Mutating a minibinder against a putative AraC family regulator

A tryptophan on a target helix sits amid the site studied here, with hydrophobic side chains beside it and charged and polar ones around the rim. The target is a putative AraC family transcriptional regulator from Enterobacterales, possibly just one domain of it, and the binder is a 78-residue minibinder.

Target sequence: MNNQSTFCSELINWIENNINERLHLDDIALKSGYSKWHLQRLFKNNTGISLGLFIKRRKLEFAYNDILTKKDTITEIALNYGFESLQGFTRAFTRRYQFPPSDIRKNRLRE

Starting binder sequence: QRRHYAGPLREAAFEFSLLAFFFRFYARHLELPPLERAVRDLAALLRRHPVFREEFEEKSRRDRIPPAAVEAVRRAAA

Folding the sequences together gives this model.
Amino acid sequence: MNNQSTFCSELINWIENNINERLHLDDIALKSGYSKWHLQRLFKNNTGISLGLFIKRRKLEFAYNDILTKKDTITEIALNYGFESLQGFTRAFTRRYQFPPSDIRKNRLRE
Amino acid sequence: QRRHYAGPLREAAFEFSLLAFFFRFYARHLELPPLERAVRDLAALLRRHPVFREEFEEKSRRDRIPPAAVEAVRRAAA
């Protein structure tokens, strides 16, 4: 396994262990010592998608699980994952999953 | 394994975790240009928040970080 592949694997693991913090690509890039462009290129070349898109997708995946399993309001879940507003979160979530977060929560209650 | 920090230190603890991750990786893989910046940024955090110094030392021993890199952080954080 080369250094770039190892870096991406370890960064993915770190991101997943810290996904319920306010992760921003700009903060990760600043702390990495790479430019944002170089970090995203390195990550995409090794994983197939940009670091920014990876983080957004993982946030939505974890939020989906929280909507099913936690009592927190949808607004609280969105803010915990660093979305700036409920409206922005709802738009991104619905685009990804084809249903708004409130519909997913209603299905939880039927179960 | 992340230590729990309450309230006003939670943001700093997150920053420490991120800086320590990059420092650890670069120190173990000898990527010198990013290592120099990682040392500087981590040392600056340790100067601002001395509470993380003990955790830095414990994790560096546990993760067997090269002594020269650990000493560089100590010197910069003095």

Every structure here is predicted, and every statement about binding is inferred from those structures, with nothing measured.

The binder lays its first helix across the target's Phe7, Leu11 and Trp14. One end lies near the target's Asn20 to Leu23 loop, the other near its Asn3, and one flank meets its Lys31 and Ser32. Each mutant is made from the running best, initially the starting binder, and compared with it.

1. What does Arg2Lys/Leu19Thr do to the binder's predicted affinity for the target? The binder's Arg2, in a loop, only grazes target Asn18, while its Leu19, on the first helix, rests against target Lys31. Result: It raises predicted affinity, and this mutant becomes the running best. Lys2 hydrogen-bonds to the target's Asn18 and Asn17 backbone and forms a salt bridge with its Glu21. Thr19 hardly reaches target Lys31, so the new polar contacts are the likelier source of the gain.

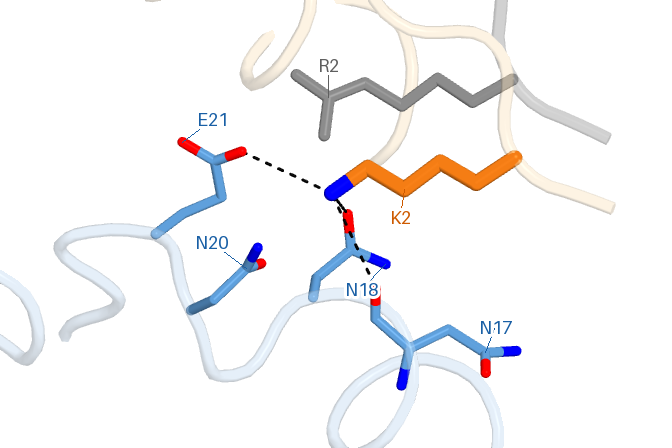
Arg2Lys beside target Asn17, Asn18, Asn20 and Glu21, with the old side chain gray, the new one orange and target residues blue. The close-ups each come from a single predicted structure, whose polar contacts are dashed; the description keeps to bonds found in a majority of the models.

2. Does Ser17Trp/Thr19Leu hurt the binder's predicted binding? On the first helix, Ser17 hydrogen-bonds to target Trp14, and Thr19 skims target Lys31. Result: No, it helps in the model, and both mutations are carried forward. The restored Leu19 packs against target Lys31 again, whereas Trp17 gives up the hydrogen bonding and only brushes target Trp14. Binder Arg28 also loses a salt bridge to target Glu10. Renewed packing may contribute, but the contacts do not fully explain the gain.

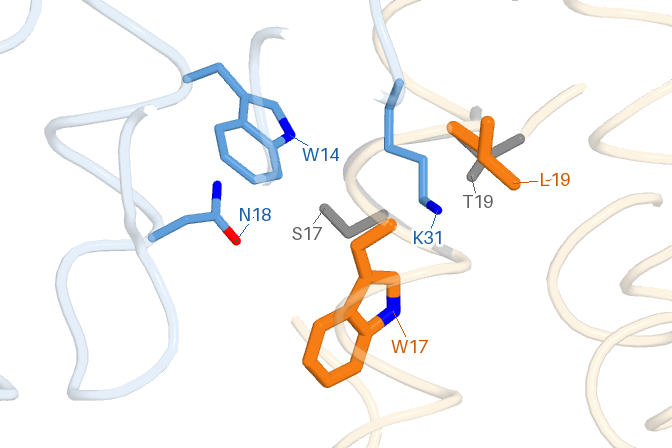
Ser17Trp/Thr19Leu with target Trp14, Asn18 and Lys31.

3. What consequence does Phe14Leu/Arg24Asp have for predicted binding? The binder's Phe14 lies against target Trp14, Asn20, Arg22 and Leu23; its Arg24, on the same helix, has no lasting target contact. Result: Predicted binding becomes stronger, making this the running best. Leu14 packs on target Glu21 and Leu23, and Asp24 makes no steady contact either. Binder Trp17 now rests on target Glu21, and salt bridges form from binder Lys2 to target Glu21 and binder Arg28 to target Glu10. The smaller leucine may let the helix settle better, though neither mutation is tested alone.

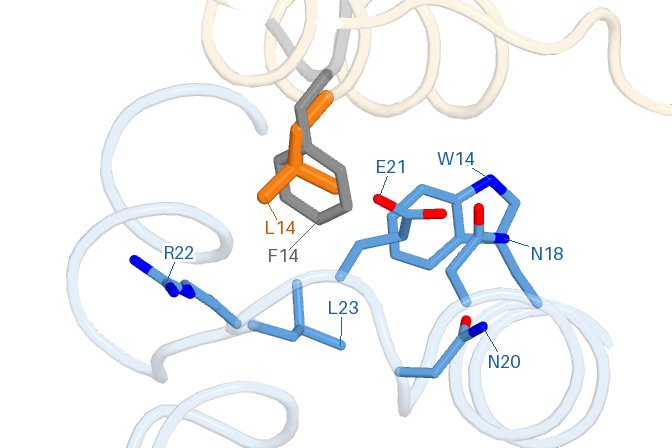
Phe14Leu among target Trp14, Asn20, Glu21, Arg22 and Leu23.

4. What does Arg10Ala/Phe21Tyr do to predicted affinity? The binder's Arg10 forms a salt bridge with target Glu21 and a hydrogen bond to the target's Asn20 backbone. Its Phe21 packs against target Glu10, Leu11 and Trp14. Result: It lowers predicted affinity sharply, and the running best stands. No reliable bound arrangement emerges. Alanine cannot make arginine's polar contacts, and tyrosine brings a hydroxyl to a largely hydrophobic patch; either could be responsible.

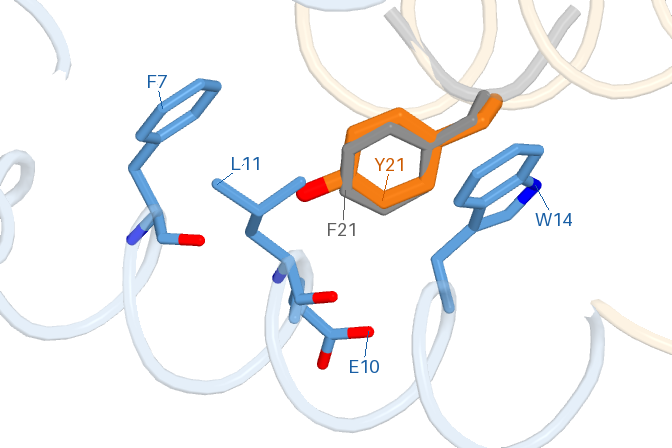
Phe21Tyr near target Phe7, Glu10, Leu11 and Trp14.

5. Does Leu14Phe/Phe22Arg hurt predicted binding? The binder's Leu14 contacts target Glu21 and Leu23, and its Phe22 nestles among target Phe7, Ile28, Lys31 and Ser32. Result: Yes, it hurts badly in the model, and the mutant is dropped. The binder cannot be placed with confidence. Earlier designs accommodate Phe14, so suspicion falls on Arg22, which would put a positive charge against hydrophobic side chains and beside target Lys31.

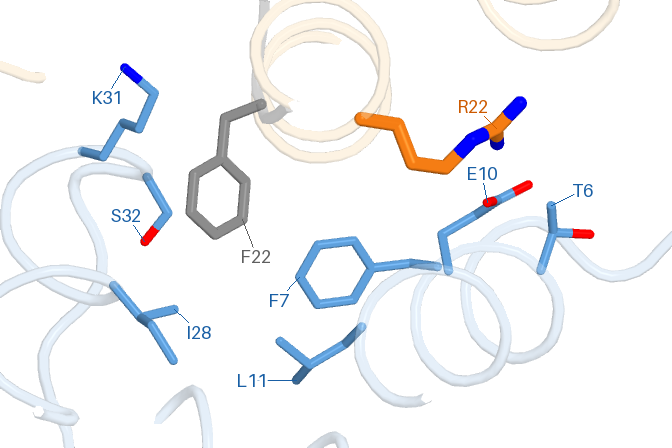
Phe22Arg with target Phe7, Leu11, Ile28, Lys31 and Ser32.

6. What consequence does Trp17Lys/His29Gln have for predicted binding? The binder's Trp17 leans on target Glu21, and its His29, late in the first helix, hydrogen-bonds to target Asn3. Result: Predicted binding becomes weaker, so neither mutation is kept. Lys17 bonds with target Asn18 and Glu21, but binder Lys2 loses those same interactions, suggesting that the lysines compete for partners. Gln29 barely reaches target Asn3, so the new bonds probably just replace old ones while another is lost.

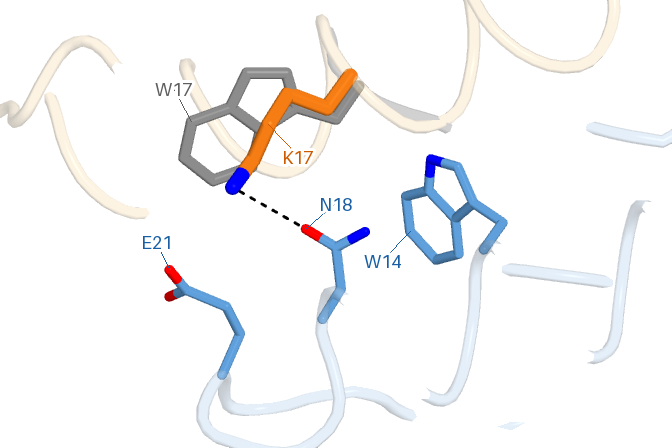
Trp17Lys beside target Trp14, Asn18 and Glu21.

7. What does Phe21Trp/Phe25Asn do to predicted affinity? The binder's Phe21 covers target Glu10, Leu11 and Trp14, and its Phe25, a helical turn along, covers target Thr6, Phe7 and Glu10. Result: It lowers predicted affinity greatly, leaving the running best unchanged. The model finds no convincing complex. Small, polar asparagine would probably leave target Phe7 poorly covered, while the larger tryptophan may crowd its surroundings.

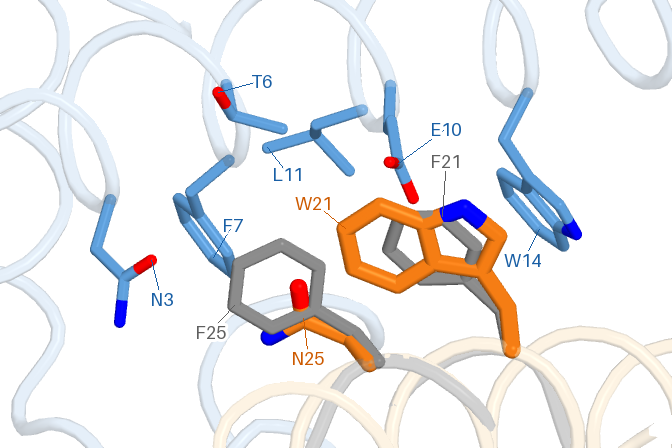
Phe21Trp/Phe25Asn, laid onto the running best's pose, with target Thr6, Phe7, Glu10, Leu11 and Trp14.

8. Does Arg10Asn/Leu19Glu hurt predicted binding? The binder's Arg10 engages the target's Asn20 backbone and Glu21, and its Leu19 lies along target Lys31. Result: Yes, predicted binding suffers heavily, and the mutant is set aside. Its position on the target is uncertain. Glutamate could in principle pair with target Lys31, but any such benefit is evidently insufficient. Asparagine, like alanine in mutant 4, lacks arginine's reach and charge, a plausible shared cause.

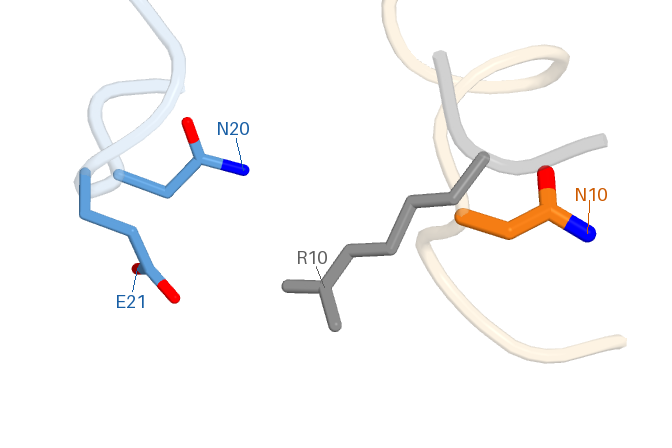
Arg10Asn near target Asn20 and Glu21.

9. What consequence does Lys2Pro/Arg28Val have for predicted binding? The binder's Lys2 bonds with target Asn18 and Glu21, and its Arg28, on the first helix, forms a salt bridge with target Glu10. Result: Predicted binding becomes much weaker, and the running best stays. Pro2 only grazes target Asn18, Val28 finds no steady partner, and binder Trp17 comes off target Glu21. Removing charge pairs at both ends of the interface probably explains the drop.

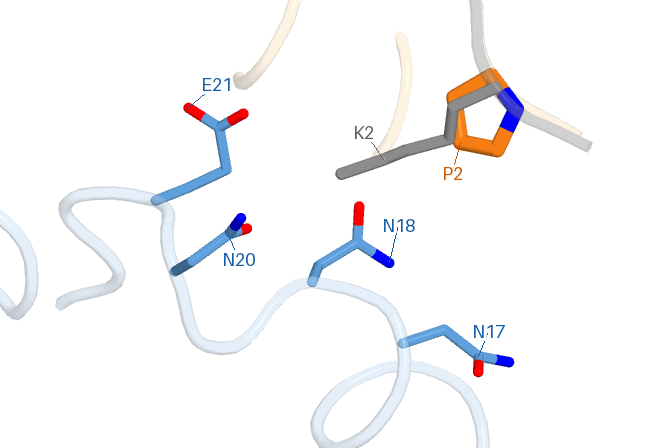
Lys2Pro with target Asn17, Asn18, Asn20 and Glu21.

10. What does Lys2Arg/Glu15Arg do to predicted affinity? The binder's Lys2 reaches target Asn18 and Glu21, while its Glu15, on the first helix, packs against target Lys31 and pairs with its charge. Result: It lowers predicted affinity steeply, and both mutations are discarded. No trustworthy pose is found. The starting binder docks with Arg2, so Arg15 is the likelier problem: it would turn attraction to target Lys31 into repulsion.

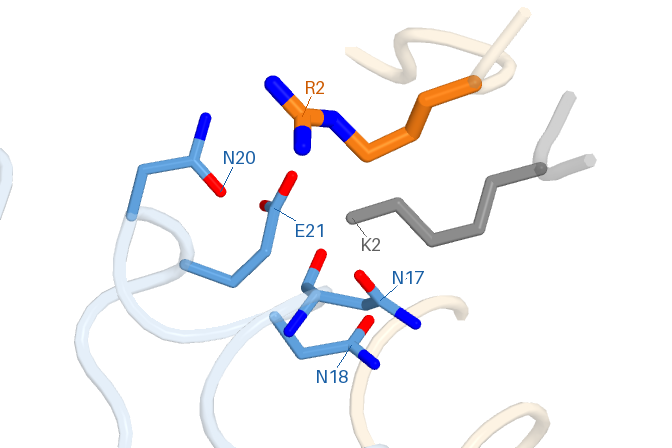
Lys2Arg, laid onto the running best's pose, beside target Asn17, Asn18, Asn20 and Glu21.

11. Does Trp17Phe/Glu31Lys hurt predicted binding? The binder's Trp17 packs on target Glu21, and its Glu31, in the loop after the first helix, hydrogen-bonds to target Asn3. Result: Yes, it hurts predicted binding severely, so the running best holds. Phe17 merely brushes target Trp14, the new lysine scarcely meets target Asn3, and binder Lys2 loses its salt bridge to target Glu21. The smaller ring may support that region less well, and lysine cannot accept a hydrogen bond as glutamate does.

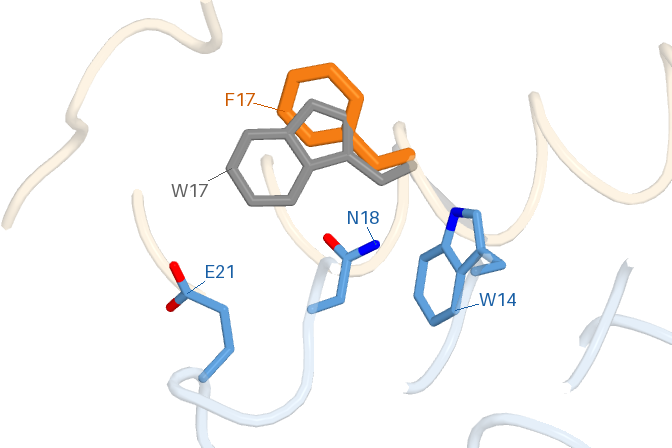
Trp17Phe near target Trp14, Asn18 and Glu21.

12. What consequence does Leu14Asn/Phe22Met have for predicted binding? The binder's Leu14 sits against target Glu21 and Leu23, and its Phe22 against target Phe7, Ile28, Lys31 and Ser32. Result: Predicted binding becomes weaker, and the mutant is not retained. Asn14 trades its packing for a hydrogen bond to target Asn20, and Met22 keeps the phenylalanine's partners except target Ile28. Binder Glu11 gains a salt bridge to target Arg22, but binder Lys2 and Trp17 lose their hold on target Glu21. The new polar contacts apparently fail to repay these losses.

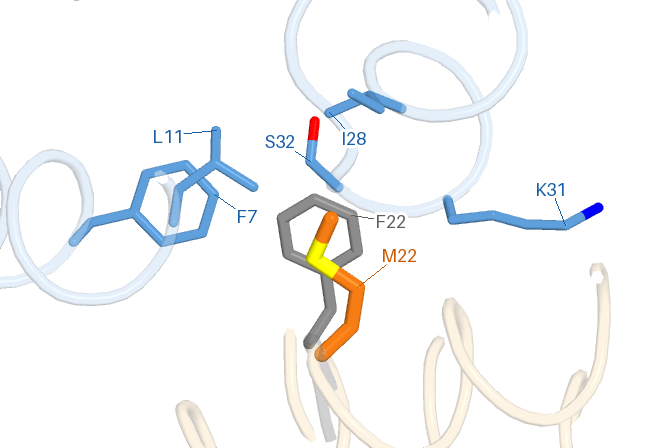
Phe22Met among target Phe7, Leu11, Ile28, Lys31 and Ser32.

13. What does Phe21Trp/His29Ser do to predicted affinity? The binder's Phe21 contacts target Glu10, Leu11 and Trp14, and its His29 hydrogen-bonds to target Asn3. Result: It lowers predicted affinity, and the running best remains. Trp21 keeps those partners and adds target Phe7, while Ser29 appears too short to hold target Asn3. Because Trp21 can dock here, Asn25 looks the more damaging mutation in mutant 7.

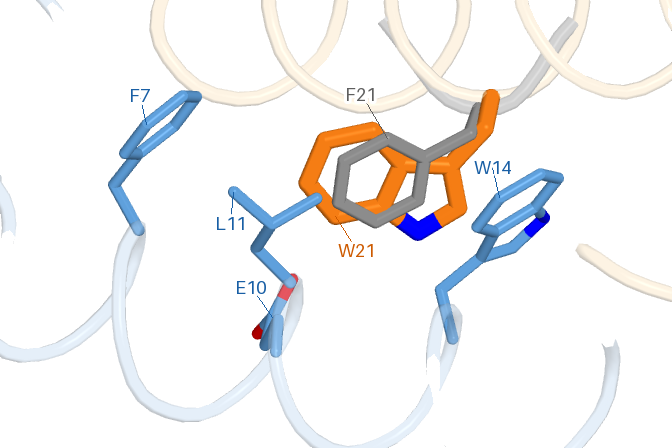
Phe21Trp with target Phe7, Glu10, Leu11 and Trp14.

14. Does Trp17Phe/Glu31Gln hurt predicted binding? The binder's Trp17 rests on target Glu21, and its Glu31 hydrogen-bonds to target Asn3. Result: Yes, it hurts in the model, and neither mutation is adopted. Phe17 again only skims target Trp14, and binder Lys2 again loses its salt bridge, suggesting that tryptophan helps organize this region. Gln31 touches target Asn3 and Tyr34 lightly. Mutant 11 differs only at binder position 31 and fares worse, so a neutral amide seems better tolerated there than a positive charge.

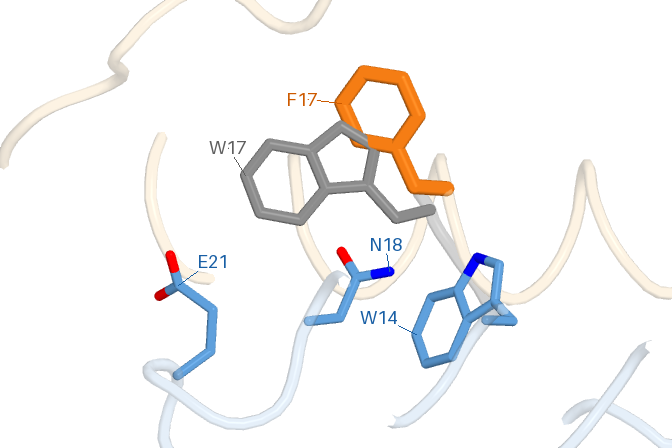
Trp17Phe alongside target Trp14, Asn18 and Glu21.

15. What consequence does Leu19Ile/Tyr26Leu have for predicted binding? The binder's Leu19 packs on target Lys31, and its Tyr26, further along the helix, hydrogen-bonds to the target's Ser32 backbone. Result: Predicted binding becomes far weaker, and the mutant is rejected. No dependable complex is modelled. Position 19 accepts threonine in mutant 1, so losing tyrosine's ring and hydrogen-bonding hydroxyl is the more probable cause.

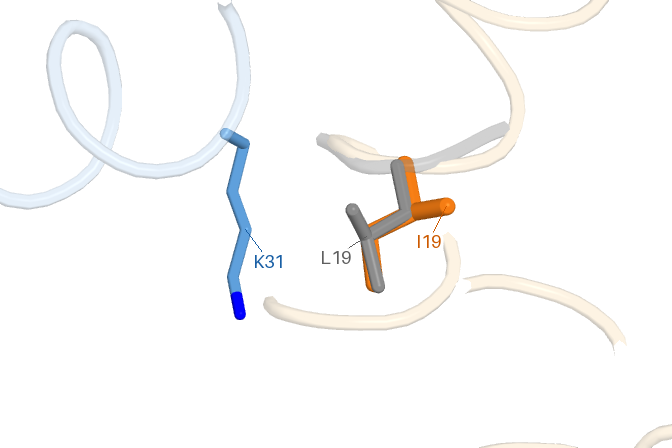
Leu19Ile beside target Lys31.

16. What does Leu14Val/Phe22Trp do to predicted affinity? The binder's Leu14 meets target Glu21 and Leu23, and its Phe22 fits among target Phe7, Ile28, Lys31 and Ser32. Result: It lowers predicted affinity markedly, so the running best is kept. The shorter Val14 loses target Leu23. Trp22 reaches target Leu11 and hydrogen-bonds to the target's Ile28 backbone, but binder Phe25 leaves target Thr6 and binder Glu31 loses its bond to target Asn3. The bulkier ring may nudge the helix out of place.

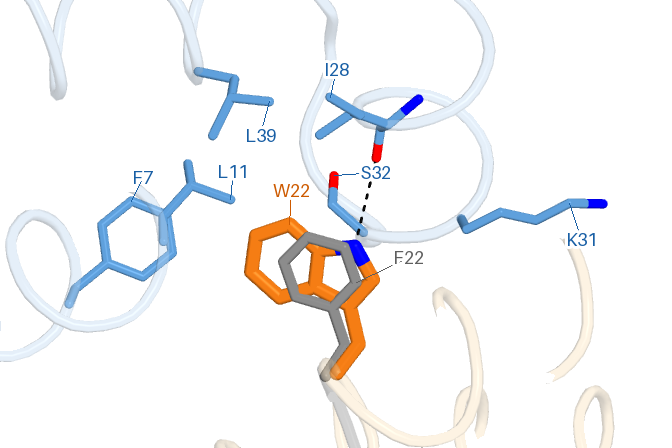
Phe22Trp with target Phe7, Leu11, Ile28, Lys31, Ser32 and Leu39.

17. Does Phe21Ile/Arg28His hurt predicted binding? The binder's Phe21 lies on target Glu10, Leu11 and Trp14, and its Arg28 pairs with target Glu10. Result: Yes, it hurts predicted binding a great deal, and the mutant is dropped. The binder shifts on the target: Ile21 contacts target Phe7 and Glu10, His28 moves to target Asn3, and binder Lys2 loses its bonds to target Asn18 and Glu21. The lost ring and salt bridge may both help fix the helix's position.

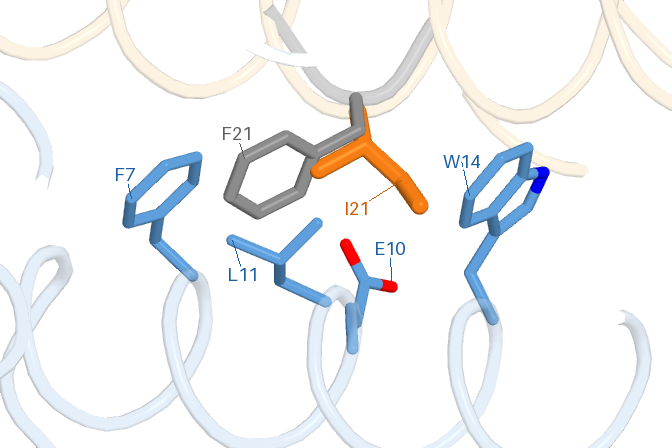
Phe21Ile, with the old binder laid onto the new pose, near target Phe7, Glu10, Leu11 and Trp14.

18. What consequence does Arg10Gln/Phe22Asn have for predicted binding? The binder's Arg10 bonds with the target's Asn20 backbone and Glu21, and its Phe22 packs against target Phe7, Ile28, Lys31 and Ser32. Result: Predicted binding becomes much weaker, and the running best is unchanged. The model gives no credible placement. Glutamine cannot form the salt bridge, and asparagine is small and polar for this hydrophobic spot; their effects cannot be separated.

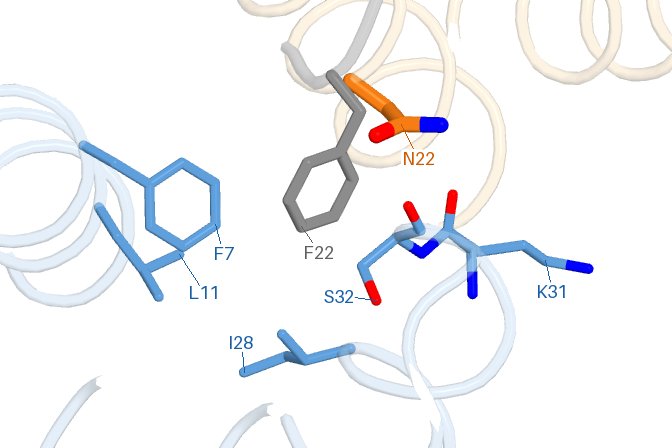
Arg10Gln/Phe22Asn at binder position 22, laid onto the running best's pose, with target Phe7, Leu11, Ile28, Lys31 and Ser32.

The overall best is mutant 3, which differs from the start by Arg2Lys/Phe14Leu/Ser17Trp/Arg24Asp. Its interface is modelled with confidence, and it is predicted to bind far better than the starting binder.

Final binder sequence: QKRHYAGPLREAALEFWLLAFFFDFYARHLELPPLERAVRDLAALLRRHPVFREEFEEKSRRDRIPPAAVEAVRRAAA

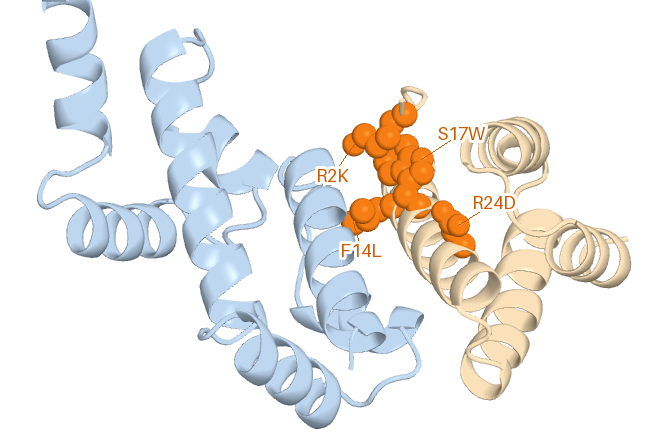
The whole final complex, with the target pale blue, the binder pale orange and side chains that differ from the start as orange spheres.

What does this target want from a binder? Since the mutations come in pairs, preferences at single positions are inferences. The predictions favor a helix with a hydrophobic face: binder Phe21, Phe22 and Phe25 cover the patch around target Phe7, Leu11, Trp14 and Ile28, joined by binder Leu18, which is never varied. Binder Leu14 meets target Leu23, Trp17 rests on target Glu21, and Leu19 lies along target Lys31.

Around that face, the predictions favor complementary charges: binder Lys2 and Arg10 for target Glu21, binder Arg28 for target Glu10, and binder Glu15 for target Lys31. They also favor keeping the hydrogen bonds from binder Tyr26 to the target's Ser32 backbone and from binder His29 and Glu31 to target Asn3.

They disfavor polar, smaller or bulkier replacements for the central phenylalanines, positive charge at binder positions 15, 22 and 31, and the loss of binder Arg10. They also disfavor new contacts that come at the expense of established ones.